Side-chain substitutions in a minibinder against SecB

The target is the preprotein translocase subunit SecB from Streptomyces.

Target sequence: MPFLIELSKDAKKLAASVGSHARLEDIRVLEIHGKVLDPQAAEELSPVSQLNTTVTVAVTEDSLLYRFRHEFTIKGKDEKDAVHISLELGIIFNVSRARNAEIKFSEEAVTAFGRSTAMLAVYPYIRSAVSDLTVRLGCPPATLDLLALGEDEDE

Starting minibinder sequence: FEIIIKEIFLKYDELDAKPYKDVLWKAMDIAVKLFDKSEDENPENIVYVFKVKYKDEDGDDKEVTVFQFLLTDNDDGYYDKDNGYYYLKKKN

Predicted structure:
Amino acid sequence: MPFLIELSKDAKKLAASVGSHARLEDIRVLEIHGKVLDPQAAEELSPVSQLNTTVTVAVTEDSLLYRFRHEFTIKGKDEKDAVHISLELGIIFNVSRARNAEIKFSEEAVTAFGRSTAMLAVYPYIRSAVSDLTVRLGCPPATLDLLALGEDEDE
Amino acid sequence: FEIIIKEIFLKYDELDAKPYKDVLWKAMDIAVKLFDKSEDENPENIVYVFKVKYKDEDGDDKEVTVFQFLLTDNDDGYYDKDNGYYYLKKKN
């Protein structure tokens, strides 16, 4: 079952308005951290069912930046905590087109864009980092599931 | 509830020329640390306003204002205010 981004119909419209003026400028992996919590439990890893995400936003006249921190524990044998993973990734968009057109984005639009387009853009880096890190720790590789934008909610 | 504005003034050493995006990355790193150390009951209501002076790659003096805040949610996912997490949930 995929991870789901749920946005209201209005939030999707706001995100699209930002996206029509945005150009991807940079993506950086800022931190990769992994720790085996229980070596015996880590011989078998359960599927990841939840990502805990903290997002910091930075806004200038010409740029939108999002920094995503993902932190979660993977369970293993006997449903014991097996591996802890912490990742930080950042993304920069150039939005100088909006400034040139004298368009300003609301906080709601910046938020909706971050939760949709920006998160979708960084997610492949997250998936790759989790797989590589679990292998590096001597575990079976963990593959994060698909990330999908949910169906529209009326209202 | 009220938005709390906190102003931060930064000046990078004149000998340390920086491209614009590296200035932005540094400003964001500082803000993340400020949010991590915050003892405020409602860090989601804080906006840090960074006023940053730096020297660009050509040696020209530049200024940028950076507004920084935590992304919160009433419309998507789930924000756990007690732990400061936004959850991406699997369907089901």
């Amino acid at each position: 079952m995929p991870f789901l981004i749920e946005l209201s119909k209005d939030a999707k419209k706001l995100a699209a308005s930002v996206g029509s003026h945005a150009r991807l400028e940079d993506i950086r992996v800022l931190e990769i951290h992994g720790k085996v919590l229980d070596p015996q439990a880590a011989e078998e890893l359960s599927p990841v069912s939840q990502l805990n995400t903290t997002v910091t936003v930075a806004v200038t006249e010409d740029s939108l930046l999002y920094r995503f921190r993902h932190e979660f524990t993977i369970k293993g044998k006997d449903e014991k905590d097996a591996v802890h993973i912490s990742l930080e990734l950042g993304i920069i968009f150039n939005v100088s087109r909006a400034r040139n057109a004298e368009i300003k984005f609301s906080e709601e639009a910046v938020t909706a864009f971050g939760r949709s387009t920006a998160m979708l853009a960084v997610y492949p880096y997250i998936r790759s980092a989790v797989s590589d890190l679990t292998v590096r720790l001597g575990c079976p590789p963990a593959t994060l599931d698909l990330l999908a934008l949910g169906e529209d909610e009326d209202e | 509830f009220e938005i709390i504005i906190k102003e931060i003034f930064l000046k990078y050493d004149e000998l340390d020329a920086k491209p614009y995006k590296d200035v932005l990355w540094k400003a964001m790193d500082i803000a993340v640390k400020l949010f991590d150390k915050s003892e405020d009951e409602n860090p989601e209501n804080i906006v840090y306003v960074f006023k940053v002076k730096y020297k660009d790659e050509d040696g020209d003096d530049k200024e940028v204002t950076v507004f920084q805040f935590l992304l919160t949610d009433n419309d998507d996912g789930y924000y756990d205010k007690d732990n400061g997490y936004y959850y991406l949930k699997k369907k089901n």

Every structure and every effect on binding described here comes from computation, with no experimental measurement behind it.

1. Problem: Binder Phe67 shares a backbone hydrogen bond with target Val59, Gln68 rests on target Ala58, and Thr72 makes a backbone hydrogen bond to target Arg115. What do Phe67→Tyr, Gln68→Phe and Thr72→Asn do together? Solution: The design scores above the start and becomes the current lead. Tyr67 and Phe68 keep their partners, Asn72 has no lasting contact, and binder Leu70 now meets target Thr56. A more hydrophobic strand may suit this surface, but no single substitution can be credited.

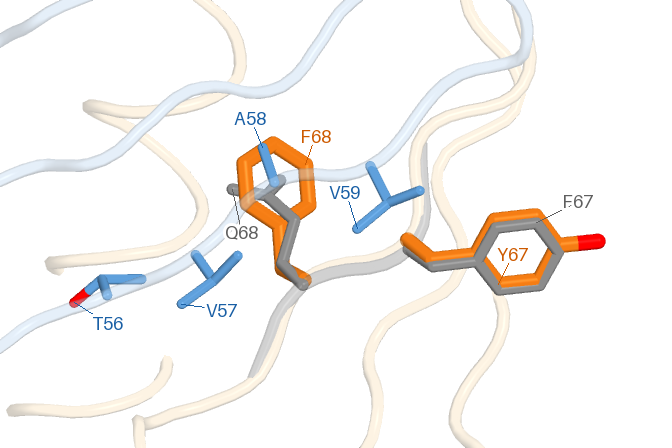
Phe67→Tyr and Gln68→Phe beside target Thr56 to Val59, with old side chains gray, new ones orange and target residues blue. Each close-up shows one of several predicted models, with close polar atoms joined by dashes; the text counts only contacts that most of the models share.

2. Problem: Asp73, in a binder loop, lies against target Arg115 and forms a salt bridge with it. How does Asp73→Gln fare? Solution: It scores about level with the current lead and is not kept. The neutral glutamine makes no persistent contact, which suggests that the salt bridge contributes little to predicted binding.

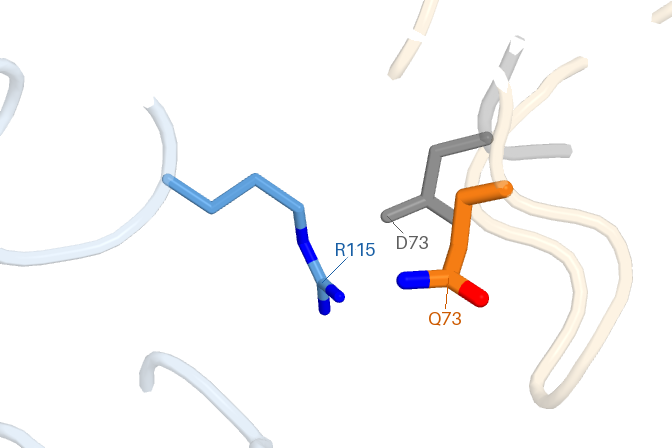
Asp73→Gln beside target Arg115.

3. Problem: Binder Ile3 has no regular partner, while on the third strand Thr65 grazes target Val59 and Thr60, and Val66 covers target Ala58 and Thr60. What follows from Ile3→Phe, Thr65→Ser and Val66→Ala? Solution: The trio scores far below the current lead and is dropped. Phe3 reaches target Glu107 and Ser65 remains peripheral, but Ala66 only skims the surface. Its lone methyl group probably leaves too little packing, although this trial cannot separate the three effects.

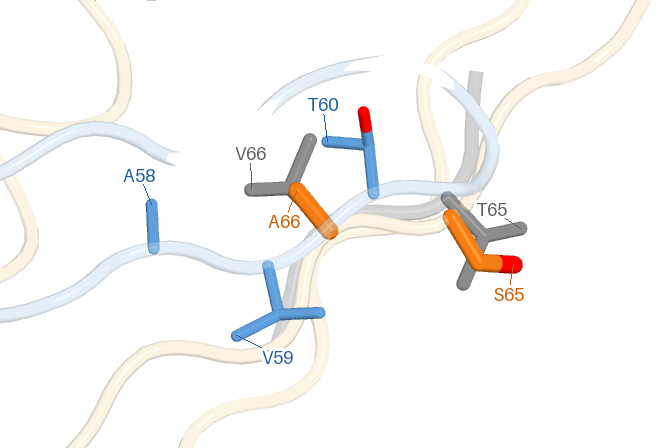
Val66→Ala and Thr65→Ser with target Ala58, Val59 and Thr60.

4. Problem: Binder Tyr20, on the first helix, hydrogen-bonds to target Thr60, Asp73 pairs with target Arg115, and Lys91 in the tail brushes the target around Thr53. What comes of Tyr20→Arg, Asp73→Glu and Lys91→Gln? Solution: The result is roughly a tie, so the current lead stays. Arg20 preserves the hydrogen bond, and Glu73 loses the salt bridge despite keeping its charge. Gln91 lies against target Met1 and Leu4 and bonds to the backbone of Pro2. These effects may be small or may cancel.

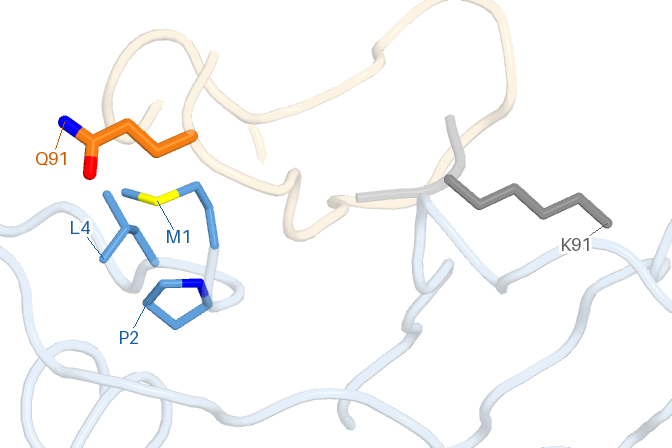
Lys91→Gln with target Met1, Pro2 and Leu4, the old binder overlaid on the new pose.

5. Problem: Leu24, on the binder's first helix, sits against target Leu65. Does the isomeric substitution Leu24→Ile matter? Solution: Yes, it scores below the current lead, and leucine is retained. Ile24 makes only glancing contact with target Thr60 and Leu65. Isoleucine branches closer to the backbone, a shape that probably suits both the helix and this hydrophobic patch less well.

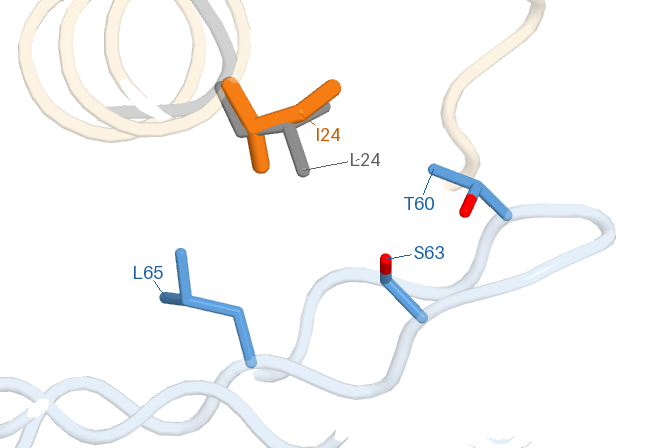
Leu24→Ile near target Thr60, Ser63 and Leu65.

6. Problem: Binder Leu24 contacts target Leu65, and binder Leu70 contacts target Thr56. Binder Trp25 hydrogen-bonds to target Asp26 and spreads over Arg28, Leu65 and Gly90 to Ile92. How do Leu24→Ile, Trp25→Phe and Leu70→Lys perform? Solution: They score far below the current lead and are discarded. Ile24 does reach target Leu65 here. Phe25 keeps much of the packing but cannot donate the hydrogen bond, and Lys70 hardly engages target Thr56. Either loss could add to the cost already seen for Ile24.

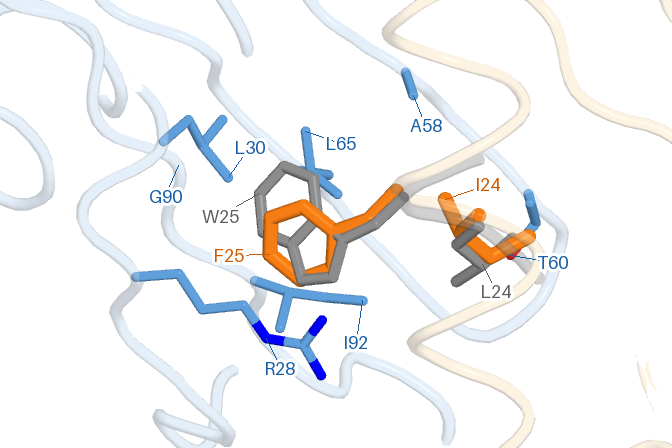
Trp25→Phe and Leu24→Ile among target Arg28, Leu30, Leu65, Gly90 and Ile92.

7. Problem: Met28 extends from the binder's first helix across target Thr56, Ala58, Leu65 and Arg67. What is the effect of Met28→Gly? Solution: This variant scores below the current lead, so methionine stays. Gly28 retains just a trace of contact with target Arg67. Removing the side chain likely leaves a gap in the interface, and glycine may also loosen the helix.

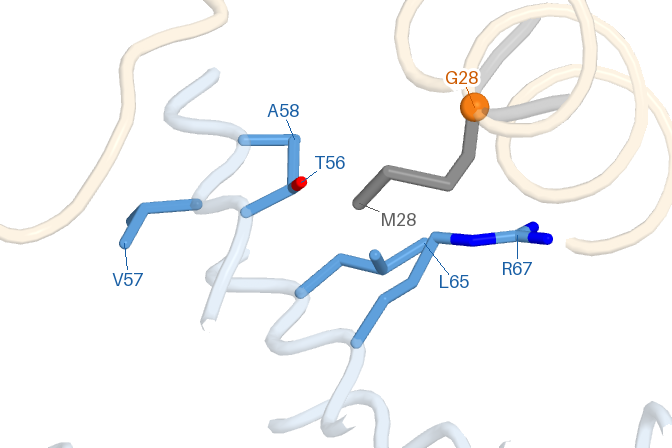
Met28→Gly facing target Thr56, Val57, Ala58, Leu65 and Arg67.

8. Problem: Tyr78 occupies a binder loop and has no consistent contact with the target. What does Tyr78→Asn change? Solution: The design scores on a par with the current lead and is set aside. Asn78 finds no partner either, so this position probably matters little to the interface. Salt bridges appear elsewhere, from binder Asp29 and Asp76 to target Arg67 and Arg115 respectively, without a net benefit.

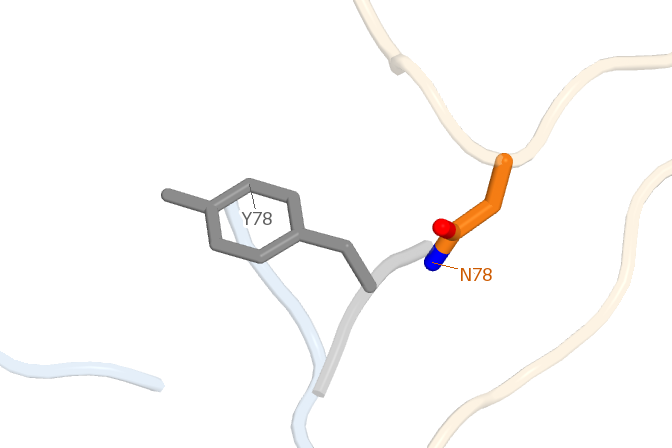
Tyr78→Asn, the old binder overlaid on the new pose, with no target residue near enough to draw.

9. Problem: Binder Asp22 forms a salt bridge with target Arg28, Phe68 rests on target Ala58, and Tyr86 on the fourth strand packs and pairs with the target's N-terminal residues. What happens with Asp22→Lys, Phe68→Glu and Tyr86→His? Solution: The combination scores far below the current lead and goes no further. The binder shifts position, Lys22 loses the bridge, Glu68 meets target Thr54, and His86 only skirts target Leu51 to Thr53. A positive charge near arginine, a carboxylate on a packing surface and a smaller ring are all plausible causes.

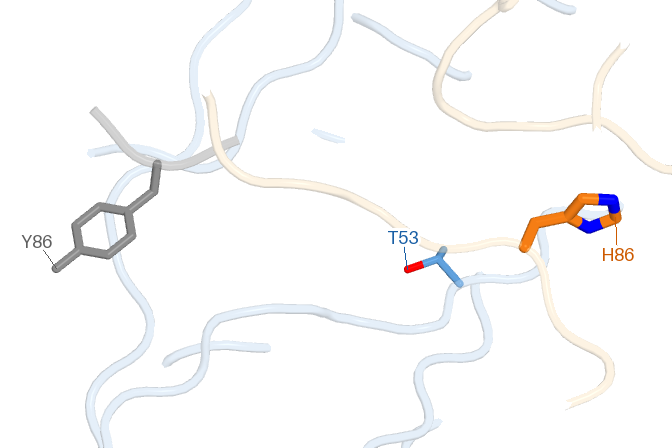
Tyr86→His near target Thr53, the old binder overlaid on the new pose.

10. Problem: Lys89, in the binder's tail, leans on target Gln50 and shares backbone hydrogen bonds with target Leu51 and Thr53. How does Lys89→Arg compare? Solution: It scores about even with the current lead, which is unchanged. Arg89 only brushes the target, while binder Lys90 gains a hydrogen bond to the backbone of target Met1. The tail seems able to settle in several comparable ways.

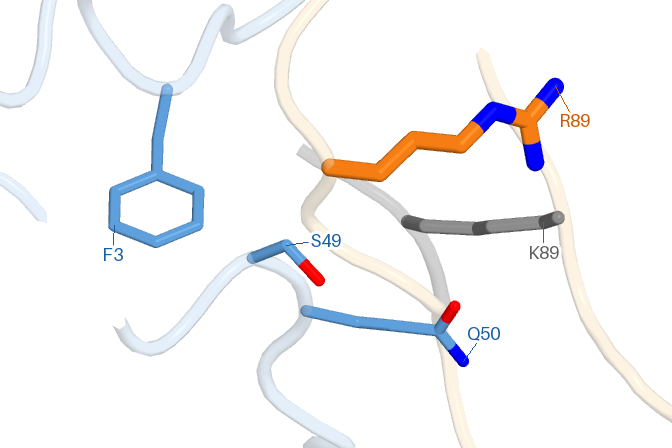
Lys89→Arg with target Phe3, Ser49 and Gln50, the old binder overlaid on the new pose.

11. Problem: Leu88, on the binder's fourth strand, nestles among target Phe3, Leu51, Met119 and Leu147. What does Leu88→Phe bring? Solution: It scores neither clearly above nor below the current lead and is not adopted. Phe88 touches target Ile5 and Met119 and bonds to the backbone of Leu51. One set of hydrophobic contacts appears to replace another of similar value.

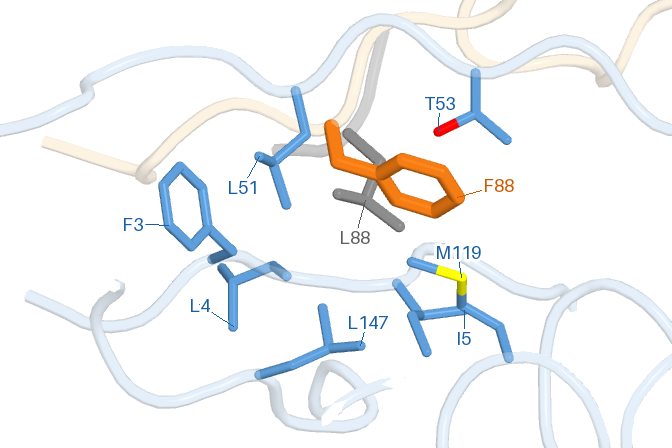
Leu88→Phe among target Phe3, Ile5, Leu51, Met119 and Leu147.

12. Problem: Val66, on the binder's third strand, lies over target Ala58 and Thr60. Where does Val66→Ile leave the design? Solution: It scores above the current lead and takes its place. Ile66 holds the same partners, and on the helix, binder Tyr20 gains a hydrogen bond to target Ser63 while Lys21 reaches target Ile92. Isoleucine keeps the branching that strands favor, and its extra carbon probably fills the space better. That reading also fits the large drop in the trial containing Ala66.

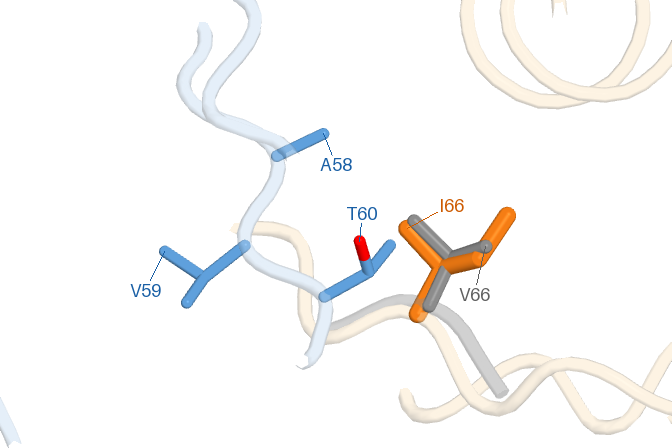
Val66→Ile over target Ala58, Val59 and Thr60.

13. Problem: Binder Trp25 donates a hydrogen bond to target Asp26 and covers Arg28 and Gly90 to Ile92. What results from Trp25→Tyr? Solution: The two versions score about alike, and the current lead keeps tryptophan. Tyr25 still bonds to target Asp26 and lies against Arg28, Leu30, Leu65, Gly90 and Ile92. Unlike phenylalanine, it offers both an aromatic ring and a donor, which may be what this site needs.

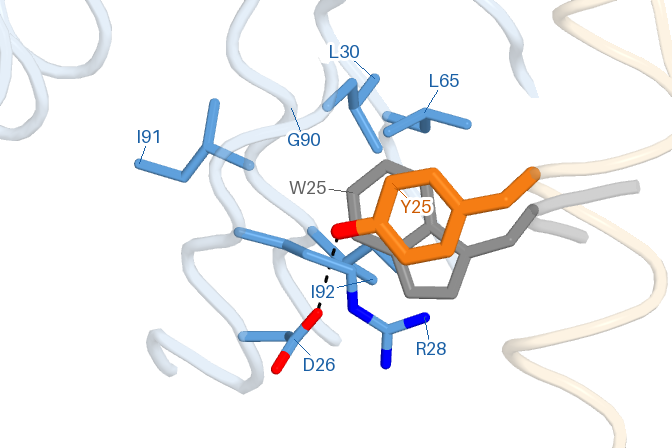
Trp25→Tyr with target Asp26, Arg28, Leu30, Leu65 and Gly90 to Ile92.

14. Problem: Binder Met28 spans target Thr56, Ala58, Leu65 and Arg67, and Val32, one helical turn along, shares Thr56 and Arg67. Binder Lys90 engages target Met1 and Phe3 and forms a salt bridge with Asp145. What do Met28→Leu, Val32→His and Lys90→Glu do? Solution: Together they score below the current lead and are left behind. The binder moves, Leu28 misses target Thr56 and Ala58, and Glu90 disengages. His32 hydrogen-bonds to target Arg67 and Glu88, but thinner packing or the charge reversal may outweigh those bonds.

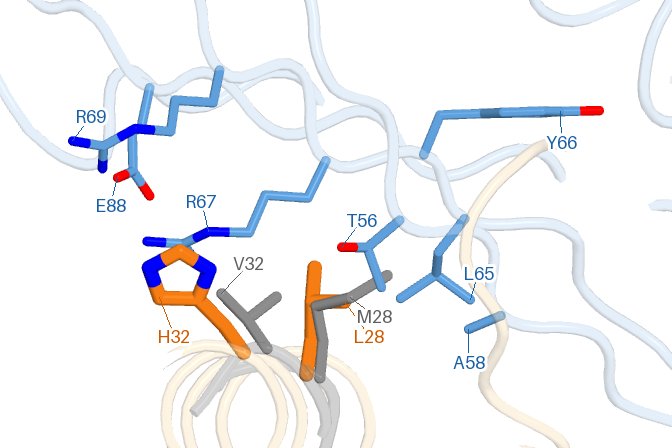
Met28→Leu and Val32→His facing target Thr56, Ala58, Leu65, Arg67 and Glu88.

15. Problem: Phe35 on the binder's helix touches target Thr56, loop residue Glu39 has no fixed partner, and Asp73 pairs with target Arg115. How do Phe35→Tyr, Glu39→Asp and Asp73→Phe turn out? Solution: They score much like the current lead, which stands. Tyr35 keeps its contact and Asp39 stays free. Phe73 trades the salt bridge for packing against the target's Thr53, Val55, Phe68, Arg115 and Met119. The contacts do not explain why so much new packing brings no gain.

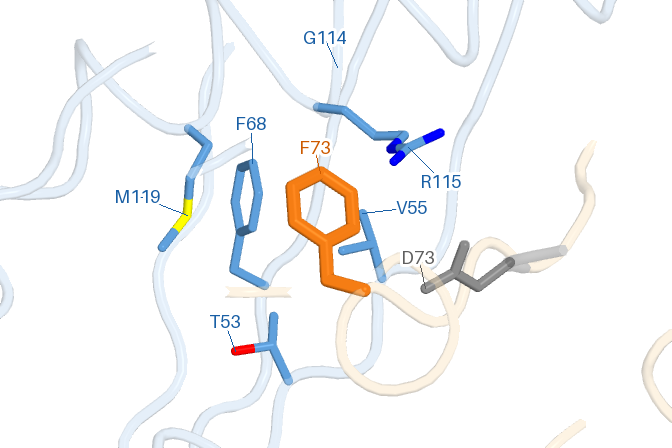
Asp73→Phe among target Thr53, Val55, Phe68, Arg115 and Met119, the old binder overlaid on the new pose.

16. Problem: Asn92, the binder's C-terminal residue, makes faint contact with target Met1. Does Asn92→Arg make a difference? Solution: Hardly, as it scores about level with the current lead and is not carried forward. Arg92 finds no stable partner, as might be expected at a mobile chain end.

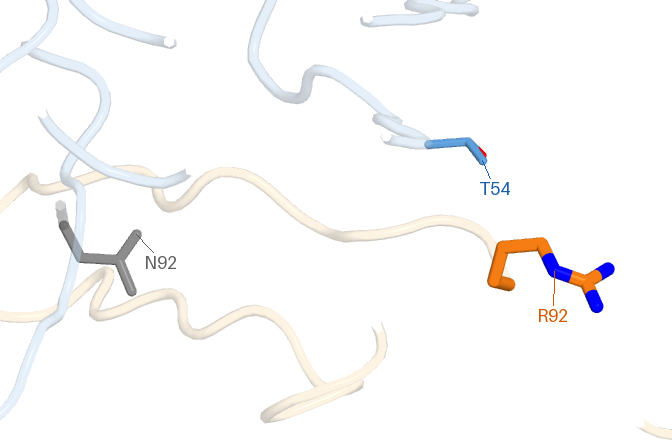
Asn92→Arg near target Thr54, the old binder overlaid on the new pose.

The best design overall comes from trial 12 and carries Phe67→Tyr, Gln68→Phe, Thr72→Asn and Val66→Ile. It scores above the start, and its interface is predicted with confidence.

Final sequence: FEIIIKEIFLKYDELDAKPYKDVLWKAMDIAVKLFDKSEDENPENIVYVFKVKYKDEDGDDKEVTIYFFLLNDNDDGYYDKDNGYYYLKKKN

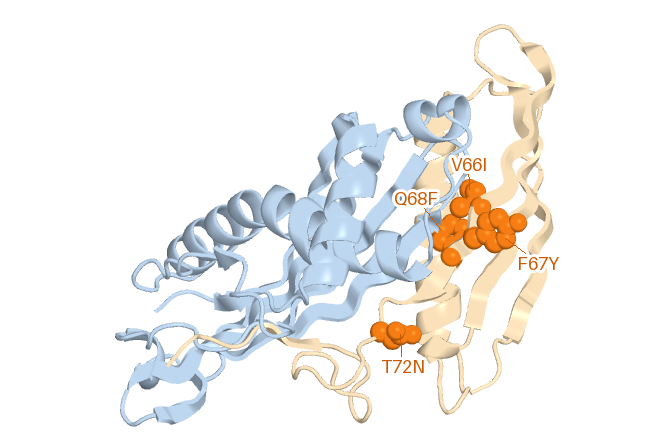
The whole final complex, with the target pale blue, the binder pale orange and side chains that differ from the start as orange spheres.

The predictions favor a binder whose third strand and following loop pair with the target's Val55 to Val59 through the backbones of Tyr67, Phe69 and Leu71. Substantial hydrophobic side chains suit this stretch. Isoleucine at binder position 66 is the one improvement shown in isolation, while support for Phe68 and Leu70 comes from combined substitutions.

On the binder's first helix, they favor leucine at 24 against target Leu65, a ring with a hydrogen-bond donor (tryptophan or tyrosine) at 25 for target Asp26, and methionine's long reach at 28. Binder Asp22, Asp29 and Asp36 complement target Arg28, Arg67 and Arg69, though none is tested alone. Binder positions 73, 78, 88, 89 and 92 tolerate the substitutions tried.

The predictions argue against Ile24 and Gly28 in the binder. Less certainly, they also argue against shrinking position 66, placing charges at 68 or 70, and reversing the charge at 22 or 90.